# Reshaping a nanobody against a bacterial Rrf2 family protein

Our target is a bacterial Rrf2 family protein: MKISVRFTAAVHTLLCIRYFEKDMRVTSDFISASTGVNAVIIRKILLQLQKAGLVETAAGVGGSHLAQTADKITLLDVYNAINEGDEERDIFNFHPKPNPKCPVGRKIHLVLDDKLDDAQNAMKDSLSKTTIADLSKDI

Our starting nanobody, numbered sequentially along its chain, is: EVQLVESGGGLVQTGGSLRLSCTASGSISRFDFMGWYRQVPGTQYELVAGIFSSGNIYYEDSVKGRFTISRDNAKNTLYLQMNSLKPEDTGMYYCAGFTLRLAGFSWGQGTQVTVSS

Modelled complex:
């Protein structure tokens, strides 16, 4: 599964910012304490979220803020932000070089590719339906 | 509503110690985060130390090694042990508790800490 712990840490990061930004400066050290994730990793996540236009971070030891309202940030937006650089990476990796001399190896892409595409698109569609605001409401 | 009441503030000389207590009218285990905030009049509130329900602890860099946050769930009390106090630690100290379910903070009334040179 290519959905990493980094994705859930990124969602948690955005929730921390949403809940706490009105009452305090939300720093990477605070988010690290909340998530239990090393602050170096949290800073990398914040840079990815900032590059994607989801957060704004003041220079130095400044805090982070949401750059969009929480009802505009989908889980798909977060997924894409964390997976930048491998844009549109598939969840499933095919095994290399199926044997064309085997009847199954010859046809495996023909019979399976559409199903894997359907599954990946279903996952992305599902992620697009949930916003950061939706998660806050359910807590 | 859980009410929070701080105590233990006062006047102390540089290098001295104080122990702040925050007693809740109900169970503090309901809070997902509790913390001590401080404010010098005319400035923004600063989170000094916090403890998450997981047990993870946050300290502001300026107090690390000098302040210790702890809680006693049986007594519904949050503590801040403040050692090696400096004049810049002077301010009004507030206890606060955050509940994710309500998406909100409960705040105490504050206790004054004054550190003289």
């Amino acid at each position: 599964m290519k959905i990493s712990v980094r994705f859930t840490a990124a969602v948690h990061t955005l929730l921390c910012i949403r809940y706490f930004e009105k009452d305090m400066r939300v720093t990477s050290d605070f988010i690290s304490a909340s998530t239990g994730v090393n602050a170096v990793i949290i800073r990398k996540i914040l840079l990815q979220l900032q590059k994607a236009g989801l957060v704004e971070t003041a220079a130095g030891v400044g805090g982070s803020h949401l750059a969009q309202t929480a009802d505009k940030i989908t889980l798909l937006d977060v997924y894409n932000a964390i997976n930048e650089g491998d844009e549109e990476r598939d969840i499933f990796n095919f095994h290399p070089k199926p044997n064309p001399k085997c009847p199954v190896g010859r046809k495996i892409h023909l019979v399976l590719d559409d199903k894997l595409d359907d599954a990946q698109n279903a996952m992305k569609d599902s992620l697009s339906k949930t916003t950061i605001a939706d998660l806050s409401k359910d807590i | 509503e859980v009410q929070l009441v701080e105590s233990g503030g006062g006047l102390v000389q540089t290098g001295g110690s104080l122990r702040l207590s925050c007693t809740a009218s109900g169970s503090i285990s309901r809070f997902d985060f509790m913390g001590w905030y401080r404010q010098v009049p005319g400035t923004q509130y600063e989170l000094v130390a916090g403890i998450f329900s997981s047990g993870n602890i946050y300290y502001e860099d300026s107090v690390k090694g000098r302040f210790t946050i702890s809680r006693d769930n049986a007594k519904n009390t949050l503590y801040l042990q403040m050692n090696s106090l400096k004049p810049e630690d002077t301010g009004m100290y507030y206890c606060a508790g955050f509940t994710l379910r309500l998406a909100g903070f409960s705040w105490g009334q504050g206790t004054q800490v004054t550190v003289s040179s």

Every structure and every change in binding here is a model's prediction, not a measurement.

## Step 1: Phe105Tyr

We begin with Phe105Tyr in the nanobody's CDR3, and computed binding holds about steady. Either ring rests against the target's Phe20 and Asp23, so the added hydroxyl seems tolerated without contributing much. The starting design remains our reference, the one to beat.

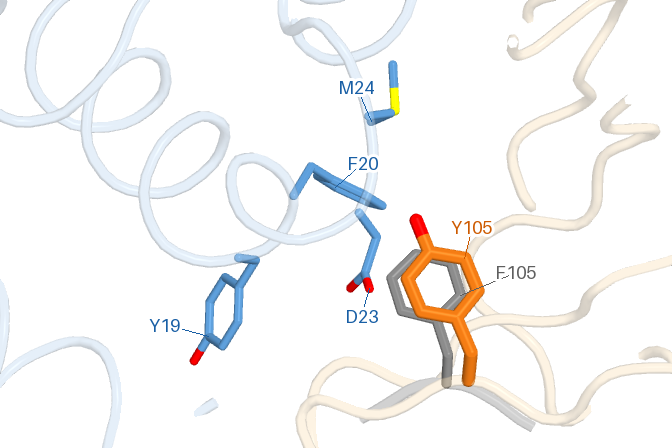
Phe105Tyr beside target Tyr19, Phe20, Asp23 and Met24, with the old side chain gray, the new one orange and target residues blue. Each close-up shows one of several predicted models, with close polar atoms joined by dashes; the text goes by what most predictions agree on, which may be fewer bonds.

## Step 2: Phe33Trp + Tyr58Arg + Leu100Tyr

With Phe33Trp + Tyr58Arg + Leu100Tyr, computed binding goes down sharply. In the reference, CDR1's Phe33 meets target Phe20 and Phe30, CDR2's Tyr58 meets Asp29 and Phe30, and CDR3's Leu100 meets Tyr19 and Ile139. The model cannot place the variant reliably, and any of these replacements could be responsible.

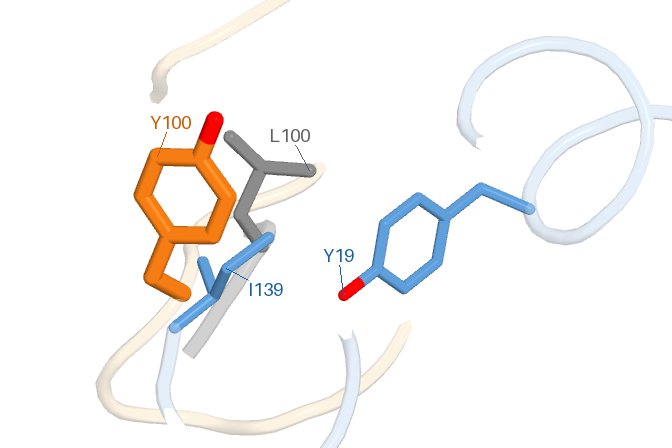
Leu100Tyr near target Tyr19 and Ile139, with the variant overlaid on the reference pose.

## Step 3: Arg101Phe

Now take Arg101Phe alone, in CDR3. It ranks lower, and its placement becomes uncertain. The arginine only grazes target Ile139, so the contacts don't explain the loss. We keep the reference.

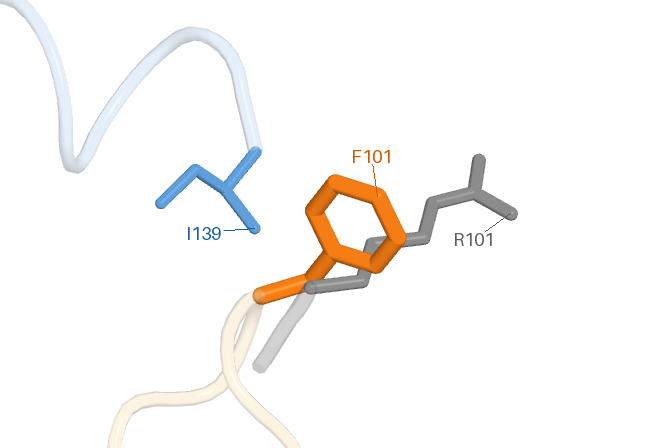
Arg101Phe near target Ile139.

## Step 4: Ile57Asp + Phe98Leu + Leu100Gly

Under Ile57Asp + Phe98Leu + Leu100Gly, the modelled interface deteriorates badly. CDR2's Ile57 only brushes target Ala33, but CDR3's Phe98 lies against Tyr19 and Phe20. Losing that ring along with the leucine side chain plausibly strips away hydrophobic contact, though we have no dependable structure to check.

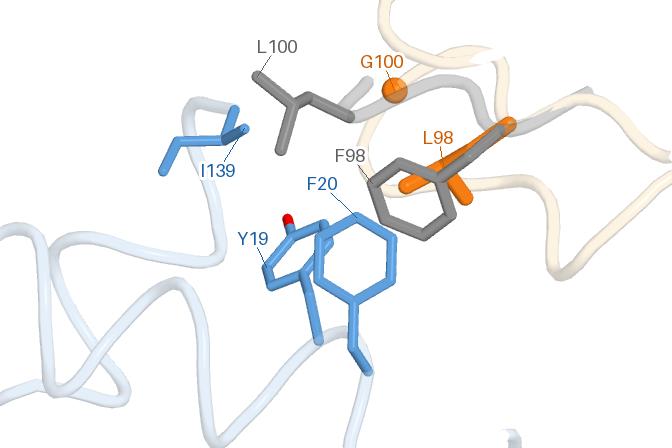
Phe98Leu and Leu100Gly with target Tyr19, Phe20 and Ile139.

## Step 5: Phe52Met + Tyr58Pro

Phe52Met + Tyr58Pro, both in CDR2, ranks far lower. The reference's Phe52 covers target Phe30, Ala33 and Ser34, so this pair removes two rings from around Phe30. Proline may also strain the nanobody's backbone. With no trustworthy pose, we can't separate these possibilities.

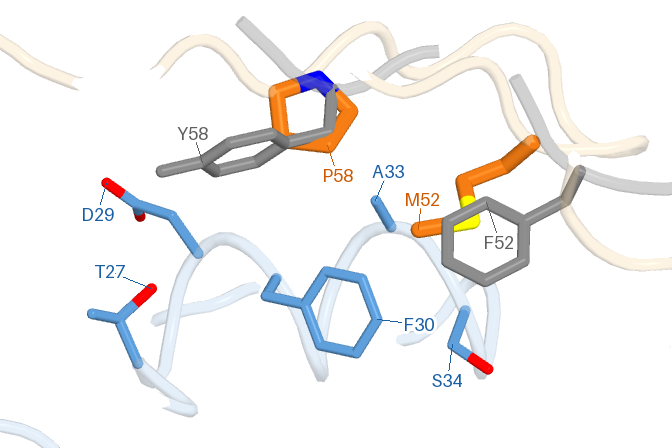
Phe52Met and Tyr58Pro with target Thr27, Asp29, Phe30, Ala33 and Ser34.

## Step 6: Phe98Leu + Leu100Phe + Arg101Gly

Next comes Phe98Leu + Leu100Phe + Arg101Gly, and computed binding goes down a long way. A ring at 100 does not rescue a design that gives up Phe98's ring against target Tyr19 and Phe20. Glycine might also loosen CDR3, but the binding arrangement is unresolved.

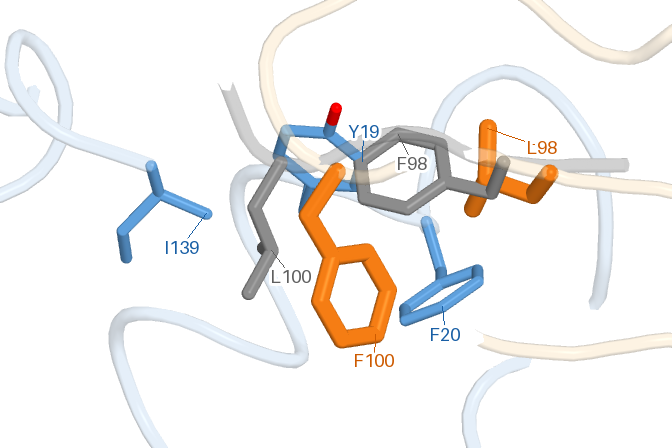
Leu100Phe and Phe98Leu with target Tyr19, Phe20 and Ile139.

## Step 7: Tyr58Lys + Leu100Tyr + Phe105Ile

The combination Tyr58Lys + Leu100Tyr + Phe105Ile ranks much lower. You might expect lysine to suit the target's Asp29, but it costs the ring against Phe30, while isoleucine removes another beside Phe20. Either loss could matter, and no convincing complex emerges.

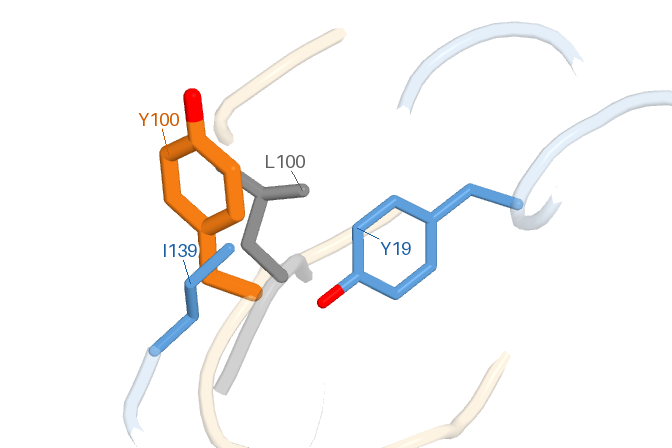
Leu100Tyr by target Tyr19 and Ile139, with the variant superimposed on the reference pose.

## Step 8: Ile57Phe + Leu100Val + Arg101Leu

For Ile57Phe + Leu100Val + Arg101Leu, the modelled interface deteriorates. Nanobody positions 57 and 101 make only glancing contact in the reference, and the shorter valine may reach target Tyr19 and Ile139 less well than leucine. That is a guess, since the variant's position is uncertain.

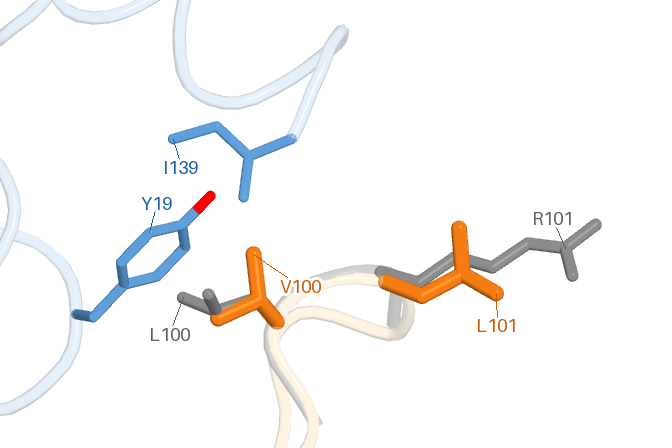
Leu100Val and Arg101Leu near target Tyr19 and Ile139.

## Step 9: Tyr58Arg + Leu100His

Computed binding goes down steeply with Tyr58Arg + Leu100His. Both replacements put more polar groups where the reference touches hydrophobic target side chains: Phe30 for the first, Tyr19 and Ile139 for the second. That mismatch may be why the model finds no clear fit.

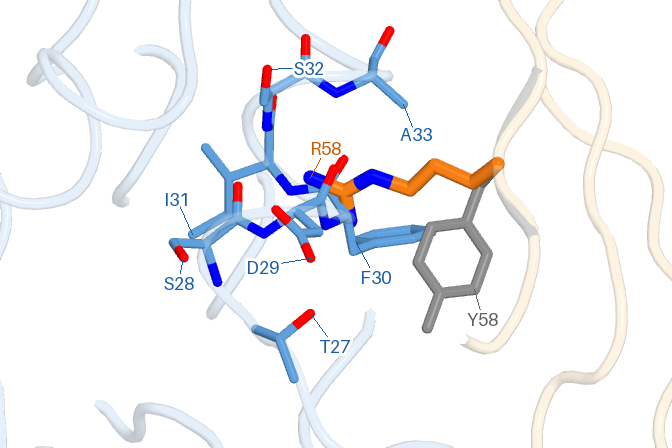
Tyr58Arg beside target residues Thr27 through Ala33, with the variant overlaid on the reference pose.

## Step 10: Tyr58Arg + Arg101Asn

Tyr58Arg + Arg101Asn ranks far lower, again without a reliable pose. Every variant lacking Tyr58 has fallen heavily, which suggests its ring on target Phe30 is worth more than a positive charge near Asp29. But Arg101 changes too, and we know it is sensitive. Our reference is still the starting design.

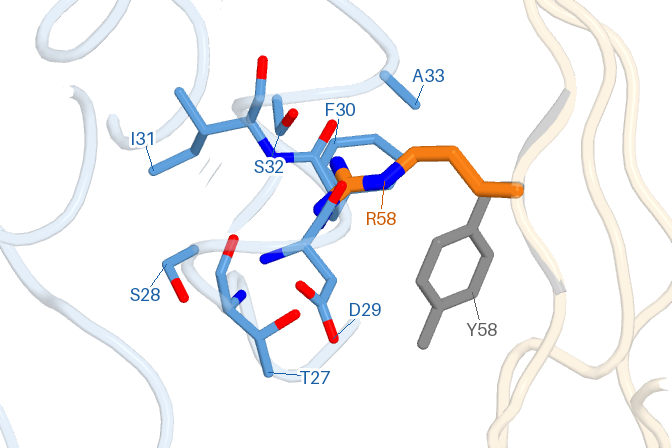
Tyr58Arg and target residues Thr27 through Ala33, with the variant placed on the reference pose.

## Step 11: Arg30Ser + Asn56Gly + Leu100Tyr

With Arg30Ser + Asn56Gly + Leu100Tyr, computed binding goes up. The nanobody's Tyr100 keeps leucine's contacts with target Tyr19 and Ile139 and reaches Phe20 as well, as a larger ring can. In CDR2, Gly56 gives up asparagine's hydrogen bond to the backbone of target Ala33 and only skims that residue. CDR1's position 30 has no consistent contact before or after.

Notice the changes elsewhere: the nanobody's Phe52 now also touches target Phe20, and its framework Lys64 forms a salt bridge with Asp29. We can't credit any single replacement, but Tyr100 is evidently acceptable, which points suspicion at its companions in steps 2 and 7. This is our new reference.

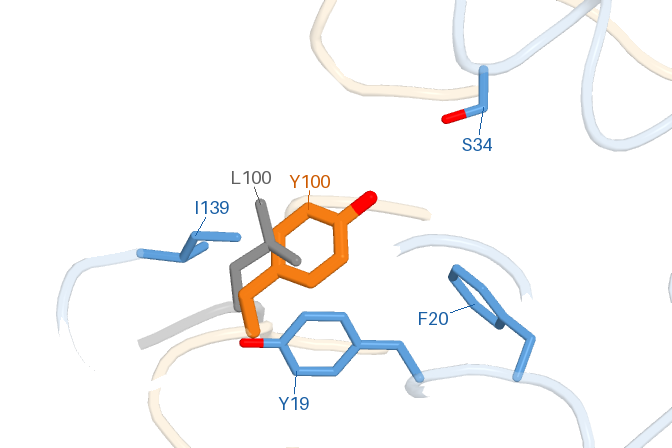
Leu100Tyr with target Tyr19, Phe20, Ser34 and Ile139.

## Step 12: Ser54Thr + Ala103Asn

Add Ser54Thr + Ala103Asn, and the modelled interface improves. CDR2's position 54 has no persistent target contact in either form, while CDR3's Asn103 sits against target Tyr19 just as alanine does. The contacts leave this gain unexplained. Both replacements join the reference.

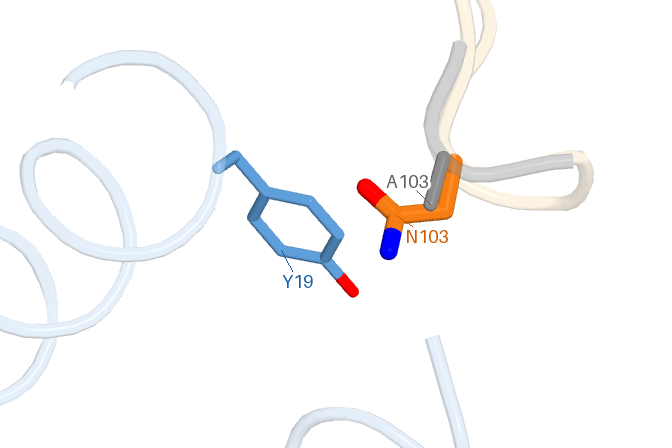
Ala103Asn beside target Tyr19.

## Step 13: Asn103Asp

At the same position, Asn103Asp ranks higher. Aspartate keeps the contact with target Tyr19 and adds a salt bridge to Arg18. Because the two side chains are nearly the same shape and nothing else is replaced, the negative charge is the likely cause. We carry Asp103 forward.

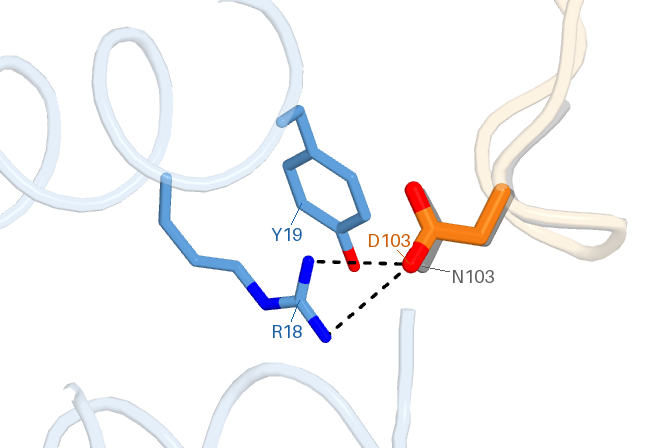
Asn103Asp with target Arg18 and Tyr19.

## Step 14: Phe33Trp

Phe33Trp, this time by itself, sends computed binding down sharply. The nanobody's phenylalanine touches both Phe20 and Phe30 of the target, and tryptophan is probably too bulky for that space, though the model offers no firm pose. This replacement may also account for step 2. Phe33 stays.

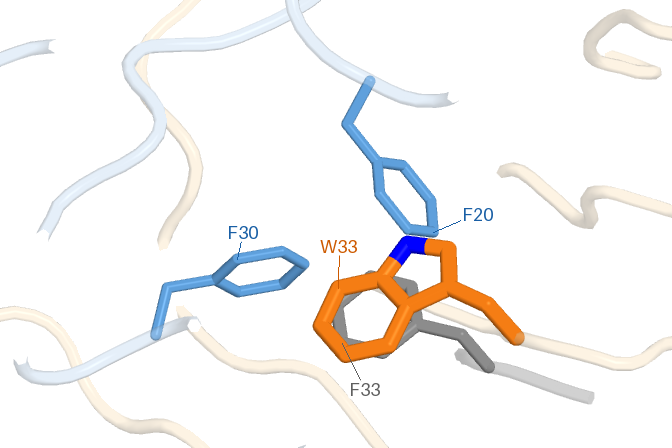
Phe33Trp with target Phe20 and Phe30.

## Step 15: Phe52Trp + Tyr58Val + Tyr100Ser

The modelled interface deteriorates severely with Phe52Trp + Tyr58Val + Tyr100Ser. Tryptophan may crowd a site bordered by target Phe20, Phe30, Ala33 and Ser34, while valine and serine remove rings from Phe30 and Tyr19 respectively. The variant can't be placed with confidence, so the blame stays undivided.

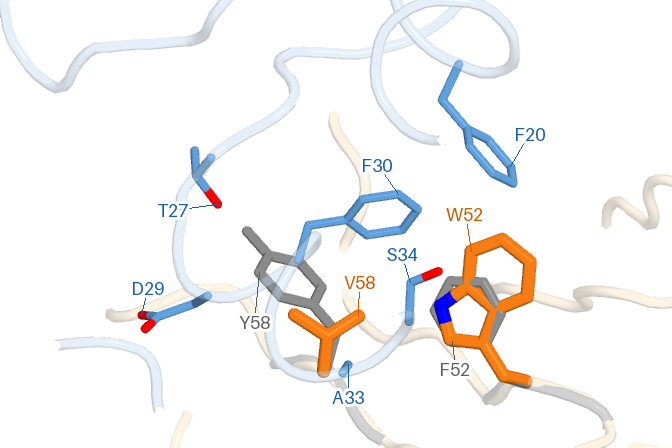
Phe52Trp and Tyr58Val with target Phe20, Thr27, Asp29, Phe30, Ala33 and Ser34, the variant overlaid on the reference pose.

## Step 16: Phe52Met + Phe98Met

What about Phe52Met + Phe98Met? It ranks much lower, with no dependable complex. Methionine is hydrophobic but flexible, and both of the rings it replaces touch target Phe20. Hydrophobicity alone seems insufficient at one or both positions, so we keep the phenylalanines.

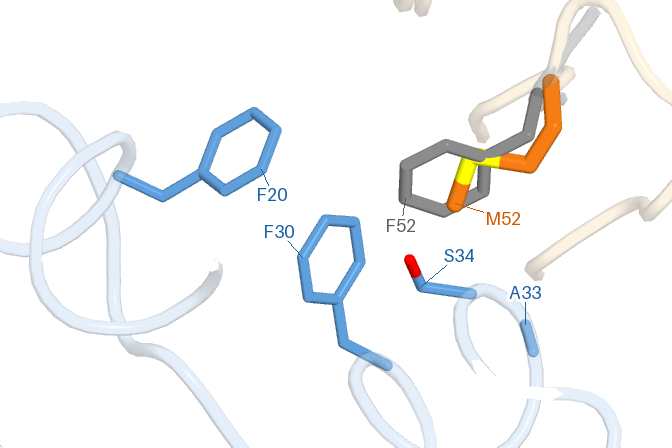
Phe52Met with target Phe20, Phe30, Ala33 and Ser34.

## Step 17: Phe98Pro + Asp103Tyr

Phe98Pro + Asp103Tyr takes computed binding far down. Proline removes the ring against target Tyr19 and Phe20 and may distort CDR3, while tyrosine lacks the charge to pair with Arg18. The pose is too uncertain to say which matters more, and the reference stands.

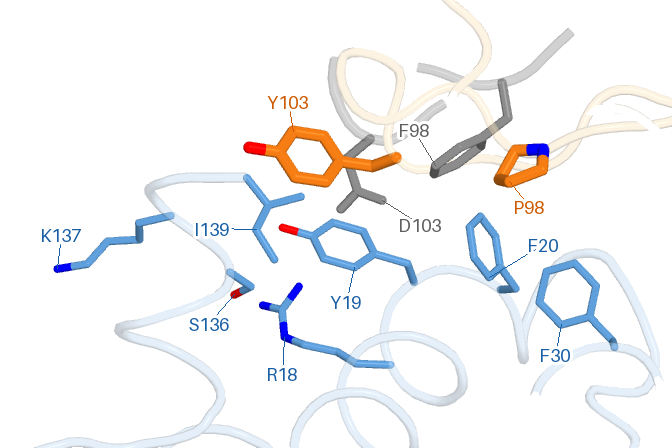
Asp103Tyr and Phe98Pro with target Arg18, Tyr19, Phe20, Phe30, Ser136, Lys137 and Ile139.

## What this target wants

Our best design comes from step 13 and carries Arg30Ser + Ser54Thr + Asn56Gly + Leu100Tyr + Ala103Asp. It ranks far higher than the start, with moderate confidence in its predicted interface.

Here is its sequence: EVQLVESGGGLVQTGGSLRLSCTASGSISSFDFMGWYRQVPGTQYELVAGIFSTGGIYYEDSVKGRFTISRDNAKNTLYLQMNSLKPEDTGMYYCAGFTYRLDGFSWGQGTQVTVSS

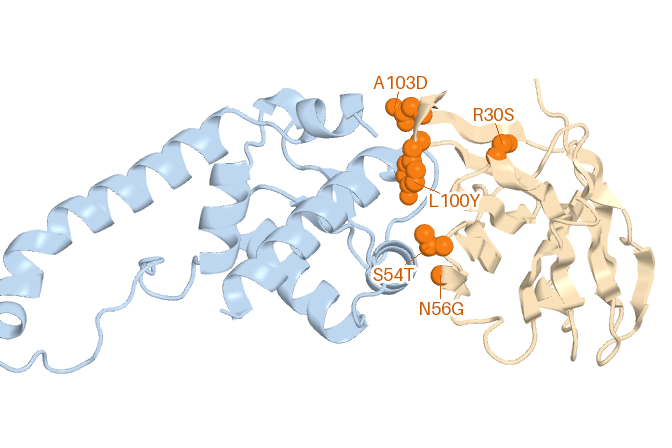
The final complex, with the target pale blue, the nanobody pale orange and side chains that differ from the start as orange spheres.

The predictions favor aromatic side chains against the target's helical Tyr19, Phe20 and Phe30. On the nanobody, that means phenylalanine at 33, 52 and 98, tyrosine at 58 and 100, and either ring at 105. Framework Leu47 adds hydrophobic contact with target Met24 and Phe30. Of these positions, only 33 and 105 are tested alone, so the case for the others is less direct.

Around that core, the predictions favor complementary charge, most clearly the nanobody's Asp103 facing target Arg18. Its Lys64 also pairs with target Asp29, although its Asp61 remains close to that same negative charge.

They disfavor tryptophan at nanobody position 33, and combinations that replace Phe52, Tyr58 or Phe98. Arg101 is also best left alone: despite its light contact, every variant that replaces it ranks lower.